The target, a cyclophilin TM1367-like domain-containing protein: MEKRIRIRSGSTAVNAVLCDSATAAAVWAALPVEASASTWGDEIYFPVPVVQPLDDSAAEVVQVGDIGYWPSGKAFCIFFGPTPVSRGEEIRPASAVNIIGRVLDDARILKSVRDGDEVTIEPVP

The starting binder, a nanobody: QLQLVESGGGLVQAGGSMRLSCAASRNDGVNGSGWHRQAPGKQRELVAKIFGELTYLADSVKGRFTISRDNTKNTVYLQMNSLKVEDTAVYYCAAPDAYNLKFYWGQGTQVTVSS

Modelled complex:
Amino acid sequence: MEKRIRIRSGSTAVNAVLCDSATAAAVWAALPVEASASTWGDEIYFPVPVVQPLDDSAAEVVQVGDIGYWPSGKAFCIFFGPTPVSRGEEIRPASAVNIIGRVLDDARILKSVRDGDEVTIEPVP
Amino acid sequence: QLQLVESGGGLVQAGGSMRLSCAASRNDGVNGSGWHRQAPGKQRELVAKIFGELTYLADSVKGRFTISRDNTKNTVYLQMNSLKVEDTAVYYCAAPDAYNLKFYWGQGTQVTVSS
């Protein structure tokens, strides 16, 4: 089963898909999630009720539209450009994240999301 | 519920220095803590964030402001040097609370820089 999700904040919404990893499955099982967003450069993140260690998908540099799980913050992360620790145009999380999915739409529209904005993640039938 | 209390604001001459403090009611809600400011008639803007040993400073304040944290006091500081009239704003401490998935704001402290 392809795990499709919709990520929404205000009038902004993107469709995404979660992969088959244990981390992604744990996130899927926790949906729907409603949380307040935090920003870190061209990344938004928010906590989810999921505890998972780094796995073999762990990455220290990611791509536009990647969805990550950051164990240190128990956070769902969406990347759409450089962060404060990036070098040049690379997209670098604060530390390694498990890659758990990708945004199917243009992830850069999430640049409009600000600290404190409400974000929801819902499964799509 | 996480509570954030700012202090240290006031009136200061241009070129002067000021230190803002943000005391948190719990230390487990300090991931991504930081400062925002809102000048009259403008949108609230991010000034600085601290995350473990990592910091972010807005371009408009780089080289003049520093953010730091004292974990023993659950307090985040914004040291503001070489203040300019355009730094005049209400400064808000802000932090996410991973425990209840919410983002919290302080009440704000006024900083006024006179020429």
């Amino acid at each position: 089963m392809e795990k499709r999700i919709r990520i929404r904040s205000g009038s902004t919404a993107v469709n995404a898909v979660l992969c088959d990893s244990a981390t992604a499955a744990a996130v899927w099982a926790a949906l729907p999630v409603e949380a307040s967003a935090s920003t870190w450069g061209d990344e938004i993140y928010f906590p989810v009720p999921v505890v998972q260690p780094l796995d073999d998908s762990a990455a220290e540099v990611v791509q536009v539209g990647d969805i990550g799980y950051w164990p240190s913050g128990k956070a769902f992360c969406i990347f759409f450009g450089p962060t404060p620790v990036s070098r040049g145009e690379e997209i670098r999380p604060a530390s390694a994240v498990n890659i758990i999915g990708r945004v199917l739409d243009d992830a850069r529209i999430l640049k409009s999301v600000r600290d404190g904005d409400e974000v929801t993640i819902e499964p799509v039938p | 519920q996480l509570q954030l209390v700012e202090s240290g604001g006031g009136l200061v001459q241009a070129g002067g220095s000021m230190r803002l403090s943000c005391a948190a009611s719990r230390n487990d809600g300090v991931n991504g803590s930081g400062w925002h400011r809102q000048a009259p008639g403008k949108q609230r803007e991010l000034v600085a964030k601290i995350f473990g040993e990592l910091t972010y400073l807005a371009d408009s304040v780089k080289g003049r402001f520093t953010i730091s944290r004292d974990n023993t006091k659950n307090t985040v500081y914004l040291q503001m040097n070489s203040l300019k009239v355009e730094d005049t704003a209400v400064y808000y401490c802000a932090a996410p609370d991973a425990y209840n998935l919410k983002f919290y704001w302080g009440q704000g402290t006024q900083v006024t820089v006179s020429s």

The site lay across target strands bearing Ser36, Thr39, Trp40 and Trp70, and neighbouring loops bearing Val85, Ala94 and Asp115. The nanobody met it mainly through its CDR2 and CDR3 loops. Residues are numbered sequentially along each chain, without an antibody numbering scheme. All structures and outcomes here were computed, and none was measured.

## Mutant 1: F103Y

Phe103 in CDR3 rested against target Asp115 and Gly116, and its backbone hydrogen-bonded to target Ser36. The swap to tyrosine was predicted to stabilize the complex and was kept. Tyr103 made the same contacts, so they did not explain the gain, although a hydroxyl may suit these polar surroundings.

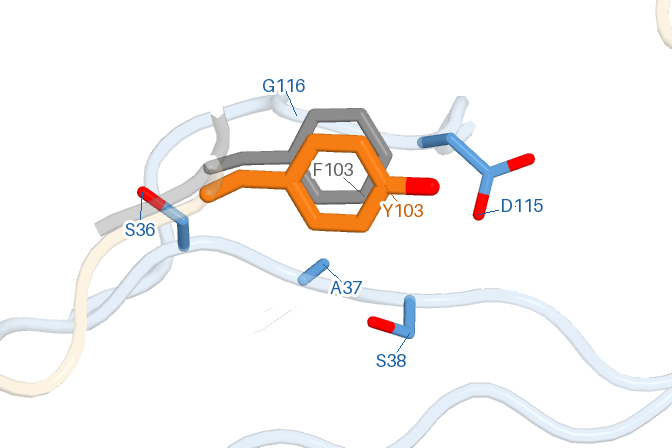
F103Y beside target Ser36, Asp115 and Gly116, with the old side chain gray, the new one orange and target residues blue. Here and below, any dashes link polar atoms that lie close in one sampled model; the discussion ignores those that don't recur across predictions.

## Mutant 2: K49T

Lys49 in CDR2 formed a salt bridge with target Asp115 and hydrogen bonds to the side chain and backbone of target Thr39. With threonine, predicted affinity fell far below that of the best design so far. The mutant could not be placed reliably on the target. A short, neutral side chain probably lacked the reach and charge these bonds required.

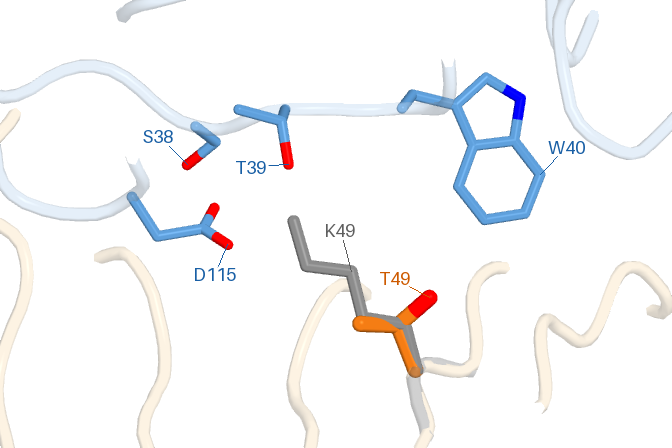
K49T, superimposed on the earlier pose, near target Thr39, Trp40 and Asp115.

## Mutant 3: K102L/Y103N

In CDR3, Lys102 only grazed target Ser36, while Tyr103 lay against target Asp115 and Gly116. Swapping them for leucine and asparagine made the modelled interaction much weaker. No dependable binding geometry emerged. Loss of the aromatic ring was a plausible cause, but the effects of the two swaps could not be separated.

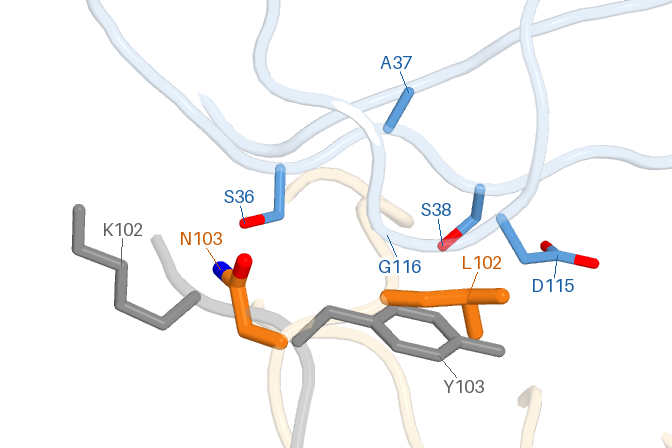
K102L/Y103N, superimposed on the earlier pose, near target Ser36, Asp115 and Gly116.

## Mutant 4: D97E

Asp97 in CDR3 made only a glancing contact with target Pro47. Predicted affinity was lower with glutamate, which carries the same charge on a longer arm. The mutant's placement was uncertain, and the original contact offered little explanation.

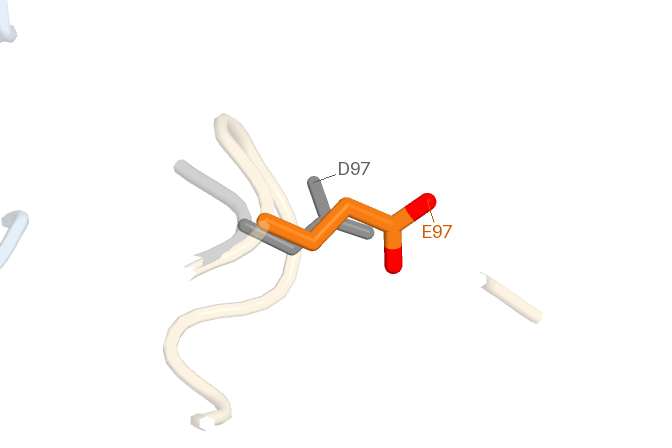
D97E, with no target residue near enough to be drawn.

## Mutant 5: L54Y

Leu54 in CDR2 sat on a hydrophobic patch formed by target Trp40, Val85 and Ala94. Tyrosine in its place was predicted to destabilize the complex, and leucine stayed. The ring touched target Trp40 and Val85 but no longer Ala94. It may have fitted less comfortably in this design, though the lost contact need not have been the cause.

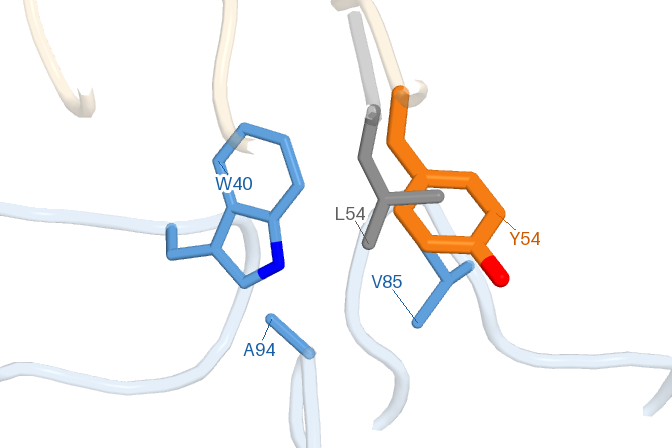
L54Y beside target Trp40, Val85 and Ala94.

## Mutant 6: L101I/Y103W

Leu101 in CDR3 touched target Ala35, Pro47 and Val48 and paired backbone to backbone with target Ser36. It became isoleucine, while Tyr103, lying on target Asp115 and Gly116, became tryptophan. Predicted affinity fell, and neither swap was kept.

Ile101 merely brushed target Ser36 and Pro47. Trp103 retained the old packing, reached target Ser38 and bonded to the backbone of target Ala37, but both positions lost their hydrogen bonds to Ser36. Binder Arg44 also approached the like charge of target Arg114. Branching next to the backbone, a bulkier ring, or both may have displaced the loop.

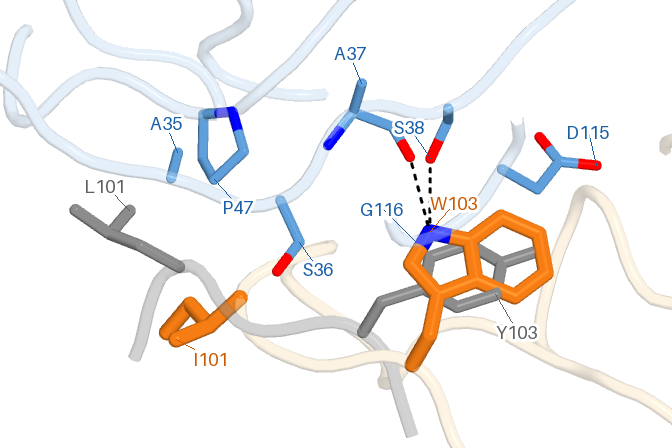
L101I/Y103W near target Ala35, Ser36, Ala37, Pro47 and Asp115.

## Mutant 7: L101M

Leu101, against target Ala35, Pro47 and Val48, was next swapped for methionine. The modelled interaction got stronger, and L101M joined F103Y in the best design so far. Met101 preserved the backbone bond with target Ser36 and touched target Ala35, Pro47 and Pro49, while binder Ala98 also settled against Pro47. A flexible, unbranched chain probably followed this nonpolar surface more closely.

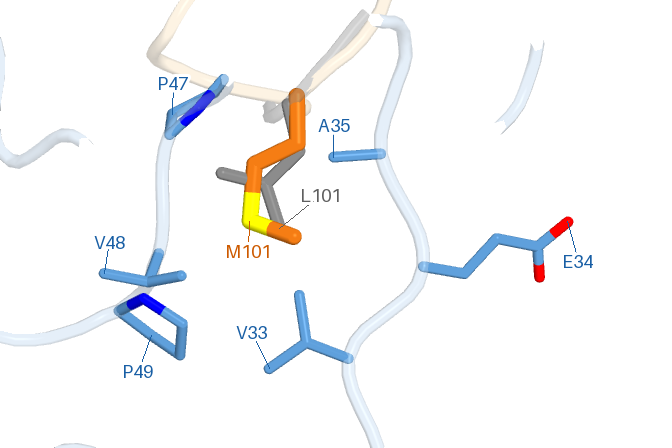
L101M among target Ala35, Pro47, Val48 and Pro49.

## Mutant 8: G52E

Gly52 in CDR2 had no consistent contact with the target. Predicted affinity rose when it became glutamate, and the swap was carried forward. Glu52 only skimmed target Trp70 and Ser72, but Asn31 in CDR1 gained packing against that tryptophan. The benefit may therefore have been indirect, through the positioning of the loops.

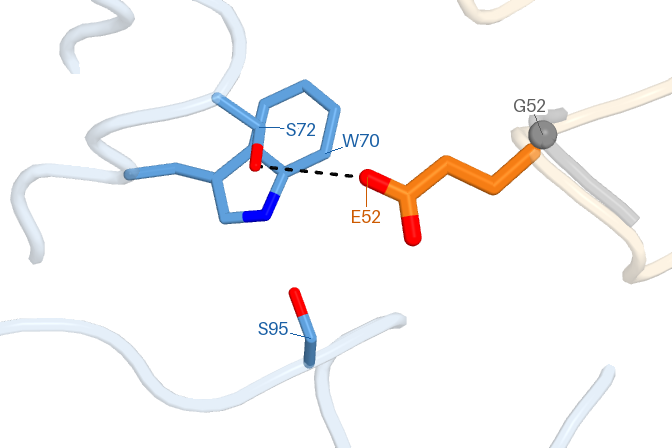
G52E near target Trp70, Ser72 and Ser95.

## Mutant 9: L54Y/P96D

Binder Leu54, on target Trp40, Val85 and Ala94, became tyrosine, while Pro96 in CDR3, lightly touching target Ser38 and Tyr45, became aspartate. Together the swaps were predicted to stabilize the complex, and both were kept.

This time Tyr54 covered the whole patch. Asp96 hydrogen-bonded to target Tyr45, which lost its bond to the backbone of binder Asn31. Since L54Y alone had fared worse in an earlier background, the new carboxylate was the likelier source of the gain, but P96D was never tested alone.

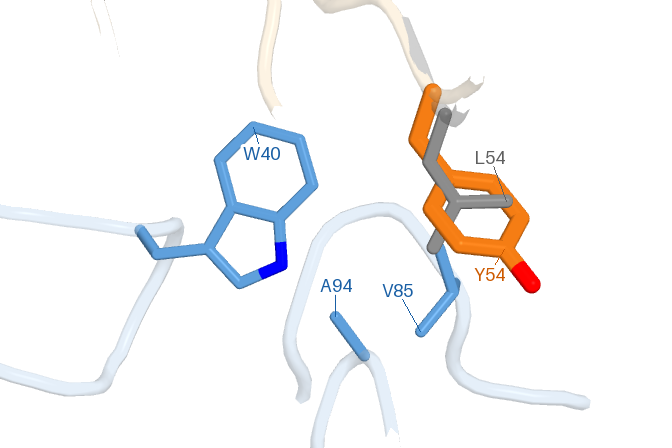
The L54Y swap of L54Y/P96D beside target Trp40, Val85 and Ala94.

## Mutant 10: Y56R

Tyr56 in CDR2 leaned on target Pro84. Arginine gave a weaker modelled interaction and was set aside. It still touched Pro84, and binder Lys49 gained contact with target Trp40, so no lost contact accounted for the result. An aromatic face may simply suit a proline ring better than a flexible, charged chain does.

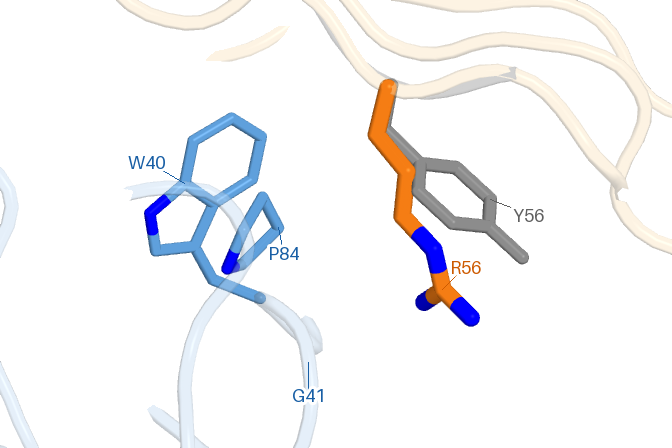
Y56R near target Trp40, Gly41 and Pro84.

## Mutant 11: K49F

Binder Lys49, still linking target Thr39 and Asp115, was swapped for phenylalanine. This was predicted to destabilize the complex severely, and no trustworthy pose was found. Neither a small polar residue nor a large aromatic one had replaced lysine successfully, suggesting that its charged, hydrogen-bonding tip was what mattered.

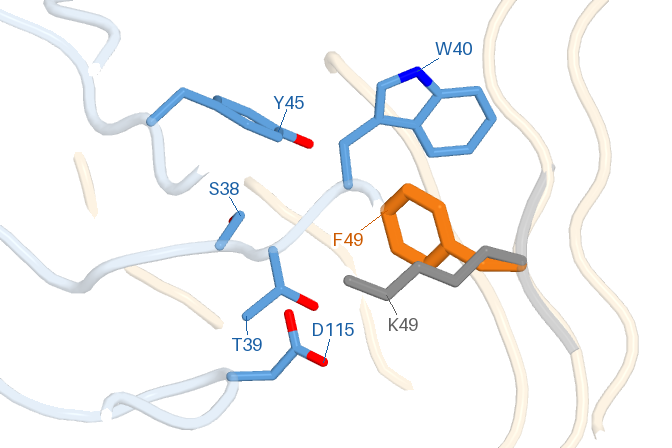
K49F, superimposed on the earlier pose, near target Thr39, Trp40, Tyr45 and Asp115.

## Mutant 12: E52V/Y103E

Binder Glu52, at the fringe of target Trp70 and Ser72, became valine, and Tyr103, against target Asp115 and Gly116, became glutamate. Predicted affinity fell steeply, and the arrangement of the complex was left uncertain. Replacing a ring with a negative charge beside target Asp115 could have been repulsive, although the valine may also have contributed.

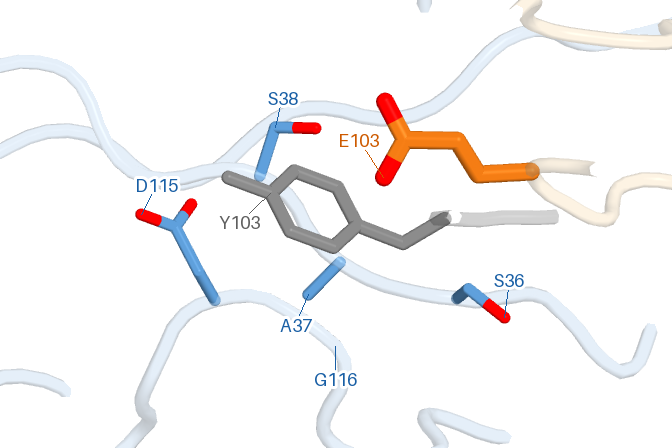
The Y103E swap of E52V/Y103E near target Ser36, Asp115 and Gly116.

## Mutant 13: Y103Q

Here Tyr103, with its backbone bond to target Ser36 and its ring on target Asp115 and Gly116, was the only residue changed. With glutamine, predicted affinity was far lower. Gln103 exchanged those contacts for a hydrogen bond to target Ser38, and binder Lys49 left target Thr39 and bonded to target Tyr45. The ring thus appeared to help hold the wider interface in position.

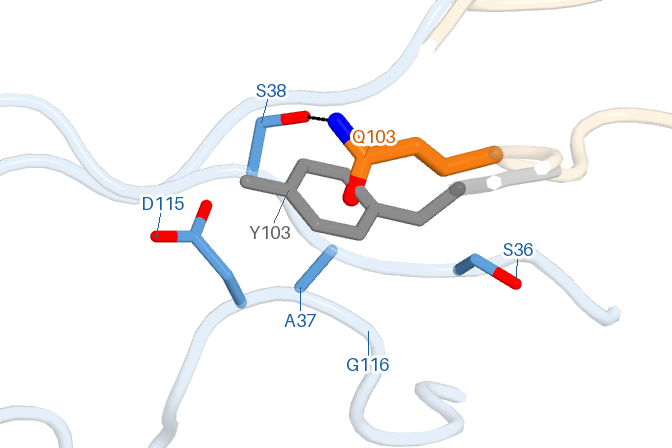
Y103Q near target Ser36, Ser38, Asp115 and Gly116.

## Mutant 14: Y54N

Binder Tyr54 covered target Trp40, Val85 and Ala94. Asparagine left predicted affinity about the same, and tyrosine was retained. Asn54 touched target Trp40 and Val85 without reaching Ala94, which suggested that neither that contact nor a ring was essential here.

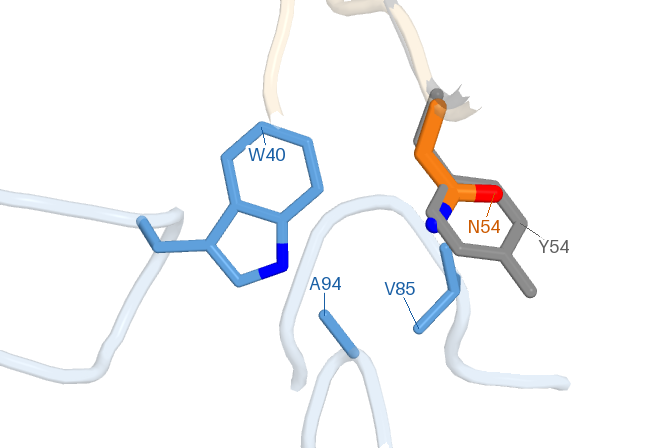
Y54N beside target Trp40, Val85 and Ala94.

## Mutant 15: F51L

Phe51 in CDR2 was nestled among target Trp40, Tyr45, Trp70 and Ala94. Predicted affinity was higher with leucine, making this the best design so far. Leu51 kept the same partners. In addition, binder Asn31 reached target Gly73, and binder Glu52 and Asp96 gained hydrogen bonds to target Ser95 and Ser38, respectively. A smaller hydrophobic residue may have let the surrounding loops sit closer.

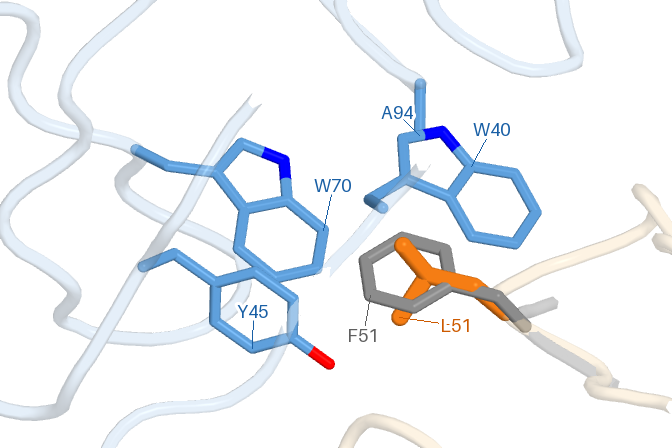
F51L among target Trp40, Tyr45, Trp70 and Ala94.

## Mutant 16: Y54F

Binder Tyr54, still on target Trp40, Val85 and Ala94, lost its hydroxyl in a swap to phenylalanine. The modelled interaction was essentially unchanged, so tyrosine stayed. Phe54 made the same contacts, implying that the hydroxyl contributed little.

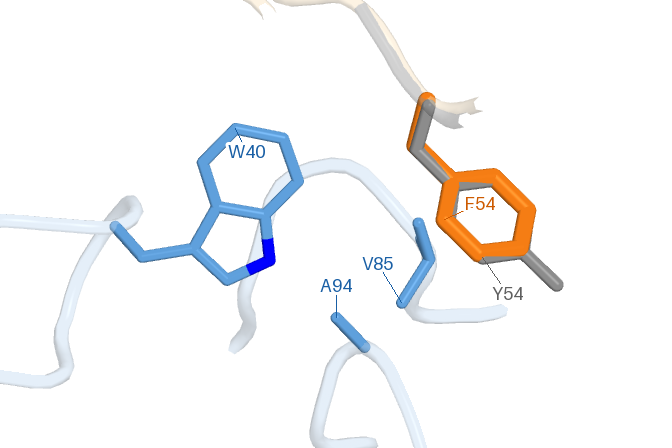
Y54F beside target Trp40, Val85 and Ala94.

## The final design and the target's preferences

The best design overall: QLQLVESGGGLVQAGGSMRLSCAASRNDGVNGSGWHRQAPGKQRELVAKILEEYTYLADSVKGRFTISRDNTKNTVYLQMNSLKVEDTAVYYCAADDAYNMKYYWGQGTQVTVSS

It carried F51L/G52E/L54Y/P96D/L101M/F103Y, and its predicted affinity was far higher than that of the starting nanobody, with a confidently modelled interface.

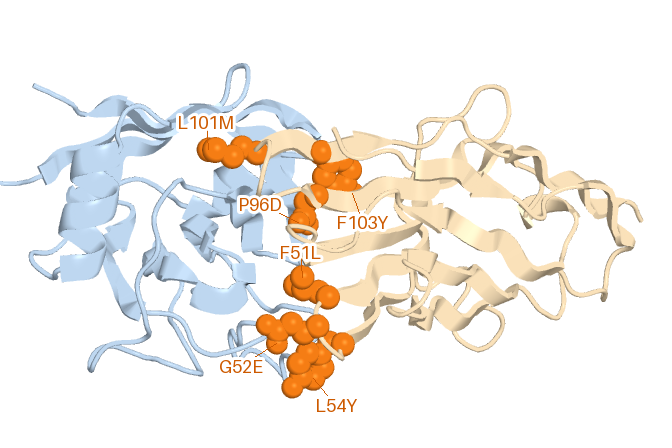
The final complex, with the target pale blue, the binder pale orange and side chains that differ from the start as orange spheres.

The predictions most clearly favored two anchors on the binder: Lys49, bonded to target Thr39 and Asp115, and an aromatic ring at 103, preferably tyrosine, against target Asp115 and Gly116. They preferred methionine at 101, lying along target Ala35, Pro47 and Pro49 with its backbone paired to target Ser36. Leucine at 51 suited the target's aromatic cluster, and tyrosine at 56 did better than arginine against target Pro84.

Around this core, the models favored Glu52 near target Trp70 and Ser95 and, less certainly, Asp96 bonded to target Ser38 and Tyr45. Binder position 54 was tolerant in the later designs, accepting tyrosine, phenylalanine or asparagine. The predictions argued most strongly against replacing Lys49 or putting a nonaromatic polar residue at 103, and also disfavored D97E and the combination L101I/Y103W.